Redesigning a nanobody against an EndoU domain-containing protein

A tryptophan on a β-strand is the landmark of the site considered here, on an EndoU domain-containing protein from Enterobacterales. The site also takes in a tyrosine, a helical stretch of small and aliphatic residues, and several loops. The binder is a nanobody of 118 residues. All structures here are modeled, so every effect on binding is a prediction rather than a measurement.

Target sequence: MCIRKPGKTIYPSTWPANKIVNVVGDIATSPDTTWYAQTGTGGLYTKAGRPSRWVAWETRNNVRVRVVYEPANGKVITAFPDAGLVPPTLKPVK

Starting nanobody: EVQLVESGGGVVQPGGSLRLSCAASGFTSSASFEAWYRQAAGIERELIASILPNGIALYVDSVKGRFTISRDNSENTMYLQMNSLRAEDTGLYYCARSTNFFIGYAYWGQGTLVTVSS

Co-folded model of the target and the binder:
């Protein structure tokens, strides 16, 4: 059972699991992805020493997908469709 | 079969330089997240540098300005240029690659030893 946040949706029912994985992977590896610093200032770790989290909103096949990534661990933490706007307080990773 | 093989380690004087290489083979995707870790005797491996598929390079504070991570996609090889080496940089250096993004760094080399001593 998936817990949704405001602005979150579910993937289209026509998407098999491997398509979801490929879409998320393409976003995570694309040179055109705009990453924002969800925690920290765009480095590997926060000042407290925790892995920084980066977040992106990118569209594939008419679905806007929110991906949260930890660069220190090379790992996507969450990924789901999210029609919400980029919060104005988030700073782009340079 | 997939492999990561490090090379370029050795003995160097403080202030010296080394260039490490990480050759990758057998991977089905060219896009990946790649990193260098190091391990001093008796402690856990520590991340020191990471390079994203878009070319953004990230460093821990202890190596910023001295180490440069880079990648040659045509050779499927990642590099770590280490300048101004210090005794505290001594350790076993591993390269790591993440291709299953939900697991993180799952592929590791066997390590190349760097010894900084006079």
């Amino acid at each position: 059972m998936c817990i949704r946040k405001p602005g979150k949706t579910i993937y289209p029912s026509t998407w098999p699991a491997n398509k979801i994985v490929n879409v998320v992977g393409d976003i995570a590896t694309s040179p055109d992805t705009t990453w924002y610093a969800q925690t920290g200032t765009g480095g590997l770790y926060t000042k407290a020493g925790r892995p920084s989290r980066w977040v992106a909103w990118e569209t594939r096949n008419n679905v806007r997908v929110r991906v949260v990534y930890e660069p220190a661990n090379g790992k996507v933490i969450t990924a789901f469709p999210d029609a919400g706007l980029v919060p104005p307080t988030l700073k782009p990773v340079k | 079969e997939v492999q990561l093989v490090e090379s370029g380690g050795g003995v160097v004087q403080p202030g010296g330089s080394l260039r490490l290489s990480c050759a990758a083979s057998g991977f089905t995707s060219s896009a990946s997240f790649e990193a260098w870790y190091r391990q001093a005797a008796g402690i856990e491996r520590e991340l020191i540098a990471s390079i994203l598929p878009n070319g953004i390079a990230l460093y821990v504070d202890s190596v910023k300005g001295r180490f440069t991570i880079s990648r040659d996609n045509s050779e499927n090889t990642m590099y770590l240029q280490m300048n101004s080496l210090r005794a505290e940089d001594t350790g076993l250096y591993y390269c790591a690659r993440s291709t299953n993004f939900f697991i993180g760094y799952a592929y590791w080399g066997q390590g190349t030893l760097v010894t900084v001593s006079s």

Residues are numbered sequentially along each chain, not by an antibody scheme. Each candidate carries one or more replacements in the template, the best binder so far, beginning with the starting nanobody.

1. A31→S adds a hydroxyl to a CDR1 alanine that rests against target T29. The candidate is predicted to bind about as strongly as the template, which is kept. The serine makes no steady contact, suggesting that the alanine's contact is worth little.

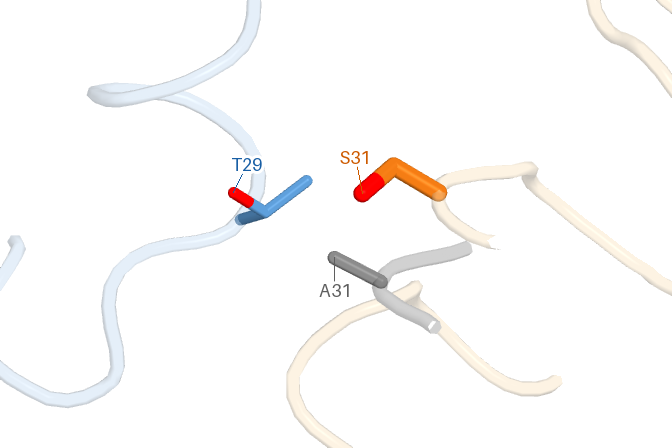
A31→S beside target T29, with the old side chain in gray, the new one in orange and the target in blue. Here and below, any dashes link polar atoms that lie close in one sampled model; a bond that most other predictions lack is treated as absent in the text.

2. P53→E replaces a CDR2 proline that also lies against target T29. Following this replacement, the target is expected to be bound less well than by the template. No reliable pose emerges, so contacts cannot explain the result. Proline may help shape the loop, and a flexible, charged glutamate would be a poor substitute.

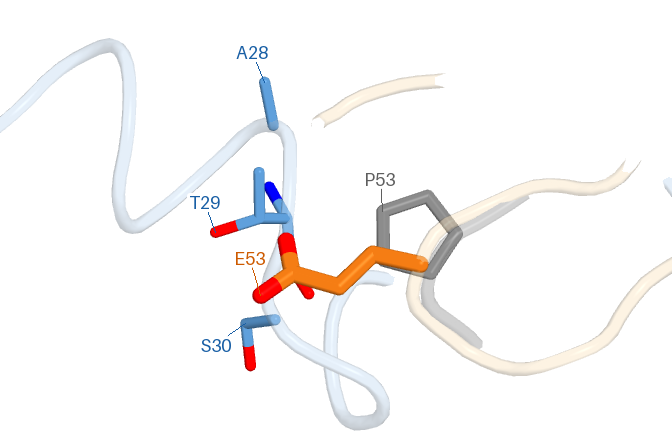
P53→E laid onto the template's pose, with target A28, T29 and S30.

3. F33→I and Y105→A remove two aromatic rings: CDR1 F33 contacts target Y69 and G74, and CDR3 Y105 contacts target N73 and G74. Together they weaken predicted binding. The candidate cannot be placed on the target with confidence. Flat rings may suit the backbone exposed around a glycine, but neither replacement can be blamed alone.

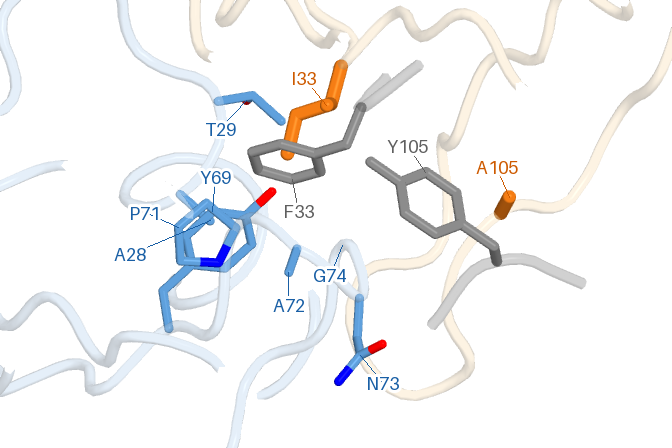
F33→I and Y105→A with target A28, T29, Y69 and P71 through G74.

4. F101→V shrinks a CDR3 residue that touches target G25, T29 and V76 and forms a backbone-to-backbone hydrogen bond with that valine. The candidate is predicted to bind more strongly and becomes the template. Binder V101 keeps the hydrogen bond and sits against target A28 and V76, while binder L52 loses contact with target Y69. A compact, β-branched side chain probably fits better between helix and strand, and it favors the extended backbone used in strand pairing.

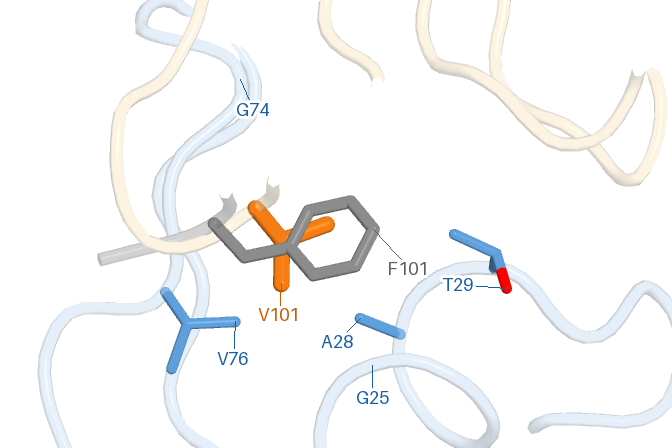
F101→V with target G25, A28, T29, G74 and V76.

5. L58→I moves the branch point of a CDR2 side chain that meets target L44, P71 and the landmark tryptophan, W54. After this replacement, the target is expected to be bound less well than by the template. Isoleucine retains target L44 and W54 but loses P71. Bulk close to the backbone may be awkward here.

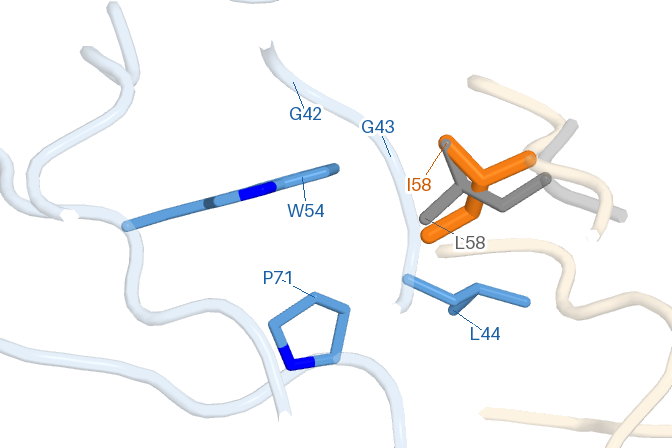
L58→I with target G42, G43, L44, W54 and P71.

6. V101→W and F102→V reverse the order of small and large residues in CDR3. In the template, V101 touches target A28 and V76, and F102 covers target V21, V24 and V76. The pair weakens computed binding. Binder W101 keeps the backbone bond, reaches all three target valines and G25, and hydrogen-bonds to the backbone of target V21, whereas binder V102 only grazes target K75. Binder I56 and S98 gain contacts with target V93 and G74, respectively. The tryptophan seems to take over the phenylalanine's patch without serving as well, though the two effects are not separated.

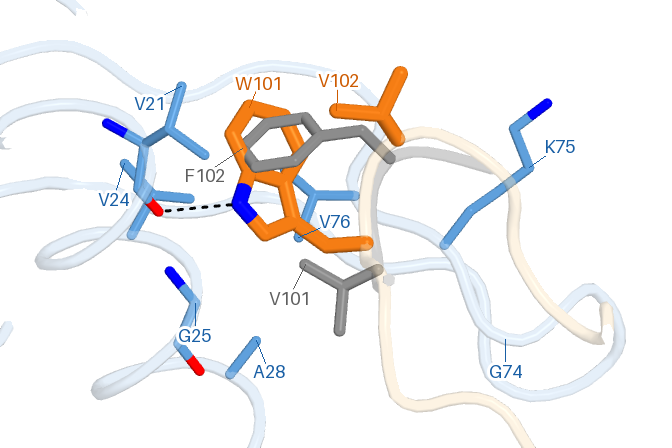
V101→W and F102→V with target V21, V24, G25, A28, K75 and V76.

7. F102→L alone exchanges the ring over target V21, V24 and V76 for a smaller aliphatic group. The candidate is predicted to bind less strongly than the template. Leucine reaches only target V21, so it probably leaves too much of this hydrophobic patch uncovered in the present template.

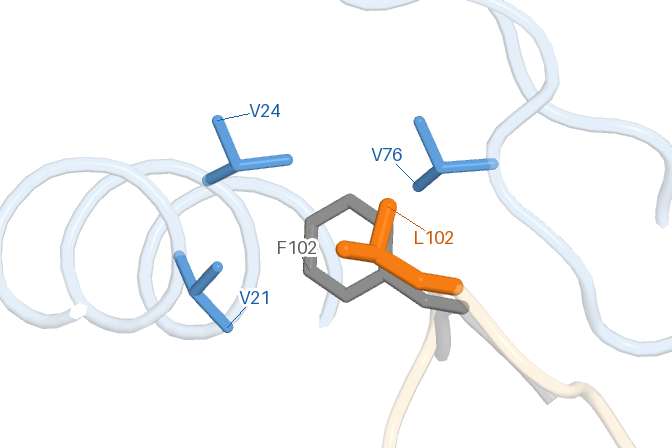
F102→L with target V21, V24 and V76.

8. A31→S returns, now in a template whose alanine has no steady target contact. With this replacement, the target is expected to be bound about as well as before, and the template stands. The serine brushes target T29, and binder S98 settles against target G74. Neither contact appears to matter much.

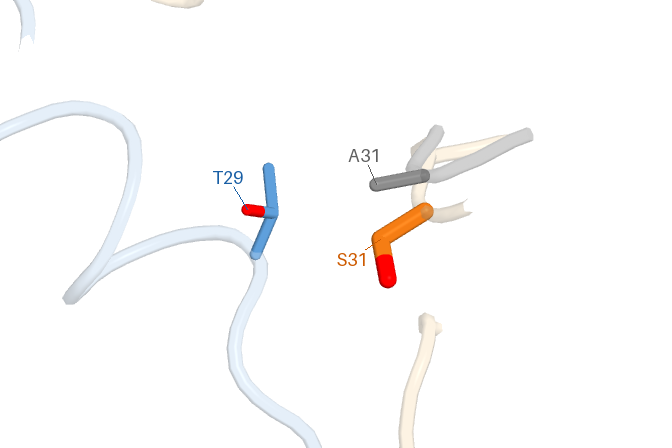
A31→S beside target T29.

9. V101→Y puts a phenol ring where the binder's valine meets target A28 and V76. This CDR3 replacement weakens predicted binding. Tyrosine keeps the backbone pairing, touches target V24, G25 and V76, and adds hydrogen bonds to the backbone of target V21 and G25. Such bonds replace ones made with water, and their net gain may not pay for fitting a large ring here.

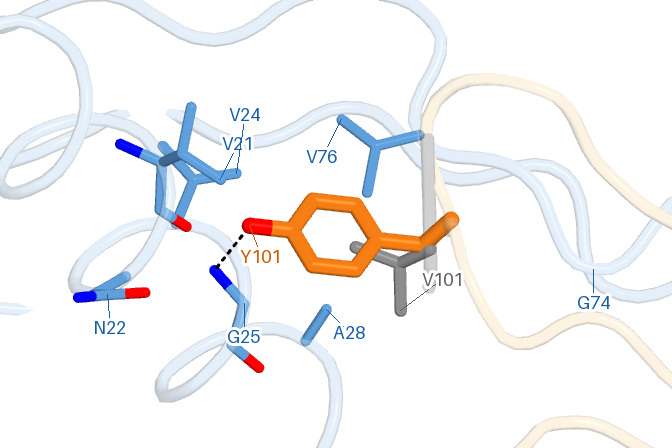
V101→Y with target V21, N22, V24, G25, A28, G74 and V76.

10. N54→L swaps a polar CDR2 side chain lying against target P31 for a hydrophobic one of similar size. The candidate is computed to bind less strongly than the template. Leucine touches the same proline, so the contacts leave the loss unexplained. Asparagine may better suit the turn of the loop.

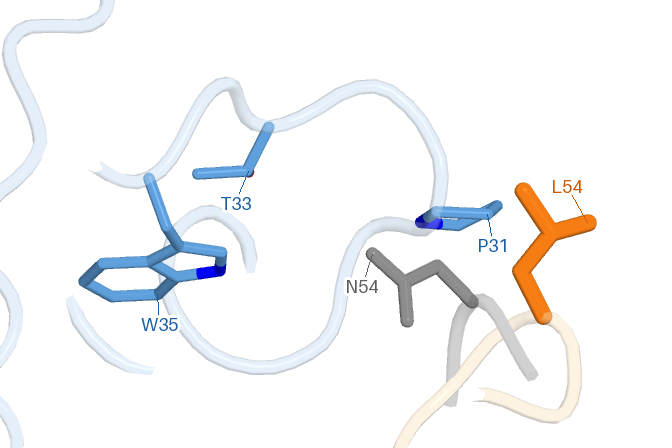
N54→L with target P31, T33 and W35.

11. F33→L removes the binder ring now resting on target T29 and Y69, while V101→F restores the original residue where valine meets target A28 and V76. Following both replacements, the target is expected to be bound far worse than by the template. The model yields no trustworthy pose. Candidate 4 already favors valine over phenylalanine at 101, and losing the ring at 33 may compound the cost.

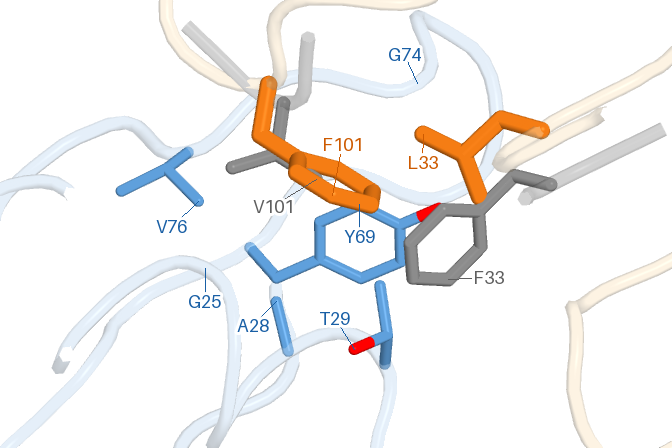
F33→L and V101→F with target G25, A28, T29, Y69, G74 and V76.

12. L58→A trims the side chain facing target L44, W54 and P71 to a methyl group. This CDR2 replacement greatly strengthens predicted binding, and the candidate becomes the template. Alanine lies against target G43, L44 and W54, and its neighbors gain contacts: binder L52 with target W35, binder I56 with target W54, and binder N54 through a hydrogen bond to the backbone of target T33. Removing bulk probably lets the whole loop sit closer. Alanine also gives up target P71, so that loss alone is unlikely to explain the isoleucine result.

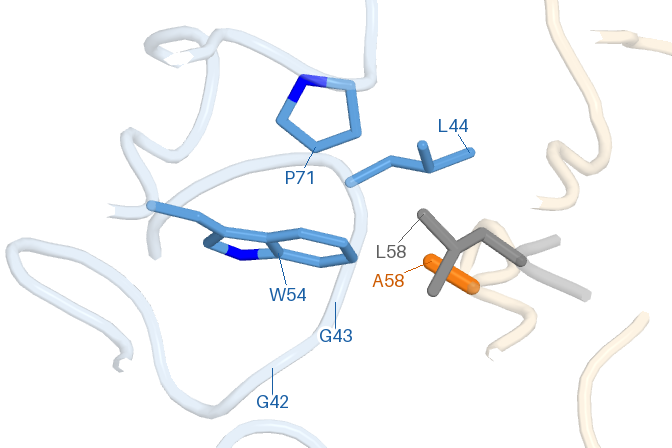
L58→A with target G42, G43, L44, W54 and P71.

13. E34→M and I103→T alter a CDR1 glutamate with no steady target contact and a CDR3 isoleucine that just reaches target K75. The candidate is predicted to bind more strongly, and both replacements enter the template. The new residues engage the target no more than the old ones. Elsewhere, binder A31, F33 and V101 gain contacts with target T29, G74 and G25, respectively, while binder S98 loses its hydrogen bond to the backbone of target G74. The benefit may come indirectly from loop positioning, and it cannot be assigned to either replacement.

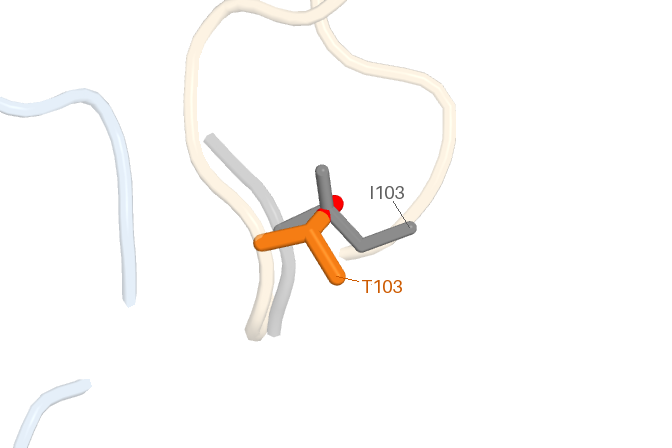
I103→T, with no target residue near enough to be drawn.

14. F33→L and A57→L change a binder ring that now spans target A28, T29, Y69 and G74, and a CDR2 alanine that skims target G42 and W54. With both in place, the target is expected to be bound far worse than by the template. Binder L33 keeps only target Y69 and G74, and binder L57 finds no steady partner. Binder L52 trades target W35 and Y69 for P71, and binder I56 leaves target W54. Both loops appear to sit less well, although the share due to each replacement is unknown.

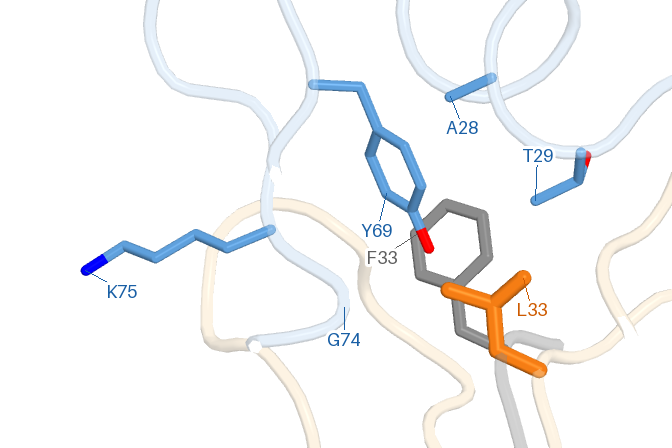
F33→L with target A28, T29, Y69, G74 and K75.

15. G104→N adds a side chain to a CDR3 glycine in light contact with target N73, G74 and K75. The replacement weakens modeled binding. Asparagine still brushes target N73 and K75, but no longer G74. Glycine may permit a close approach or a backbone conformation that a side chain hinders.

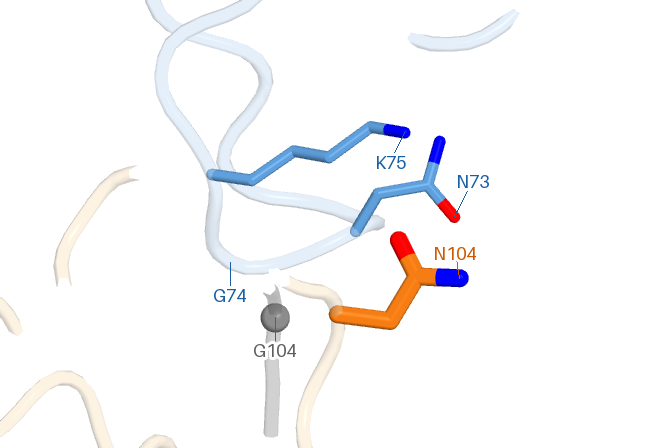
G104→N with target N73, G74 and K75.

16. F102→L is repeated in the current template, where the ring still covers target V21, V24 and V76. The candidate is predicted to bind about as strongly as the template, which is retained. Leucine makes only glancing contact with target K75 and V76, and binder A31 loses target T29. These contacts do not explain the difference from candidate 7. Gains elsewhere may have made the interface less dependent on this ring.

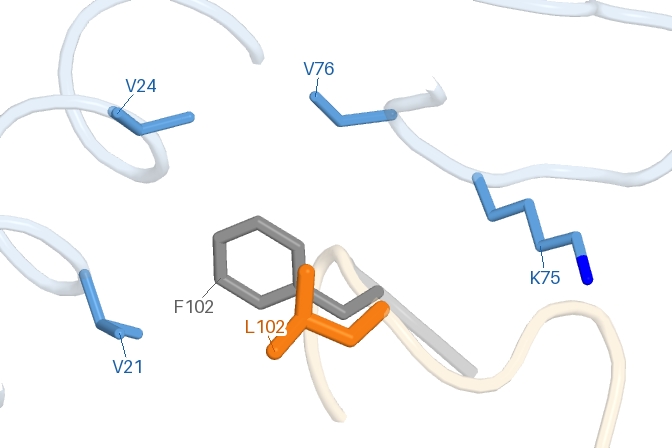
F102→L with target V21, V24, K75 and V76.

The best design overall is candidate 13, which carries E34→M, L58→A, F101→V and I103→T. It is predicted to bind far better than the starting nanobody, and its interface is modeled with confidence.

Final nanobody: EVQLVESGGGVVQPGGSLRLSCAASGFTSSASFMAWYRQAAGIERELIASILPNGIAAYVDSVKGRFTISRDNSENTMYLQMNSLRAEDTGLYYCARSTNVFTGYAYWGQGTLVTVSS

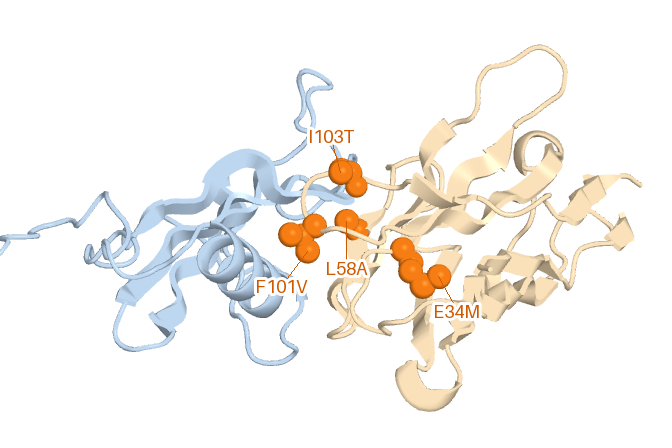
The final complex, with the target in pale blue, the binder in pale orange and side chains that differ from the start as orange spheres.

Against this target, the predictions favor small side chains at two binder positions. Alanine at 58 faces target G43, L44 and W54, and apparently helps binder L52 and I56 reach the target's tryptophans. Valine at 101 fits beside target G25 and A28 while its backbone pairs with target V76. Binder M34 and T103 are favored as a pair, although they have little direct contact.

Aromatic rings carry much of the remaining interface: binder F33 over target A28, T29, Y69 and G74, binder Y105 along target N73 and G74, and binder F102 on the three target valines. The evidence for the first two comes only from paired replacements, and the need for the third depends on the template. Framework L47 and V60, which meet target L44 and Y45, remain untested.

The predictions also favor keeping binder P53, N54 and G104, and accept either alanine or serine at 31. They argue against aromatic bulk at 101, even when it adds hydrogen bonds, and against leucine or isoleucine at 58.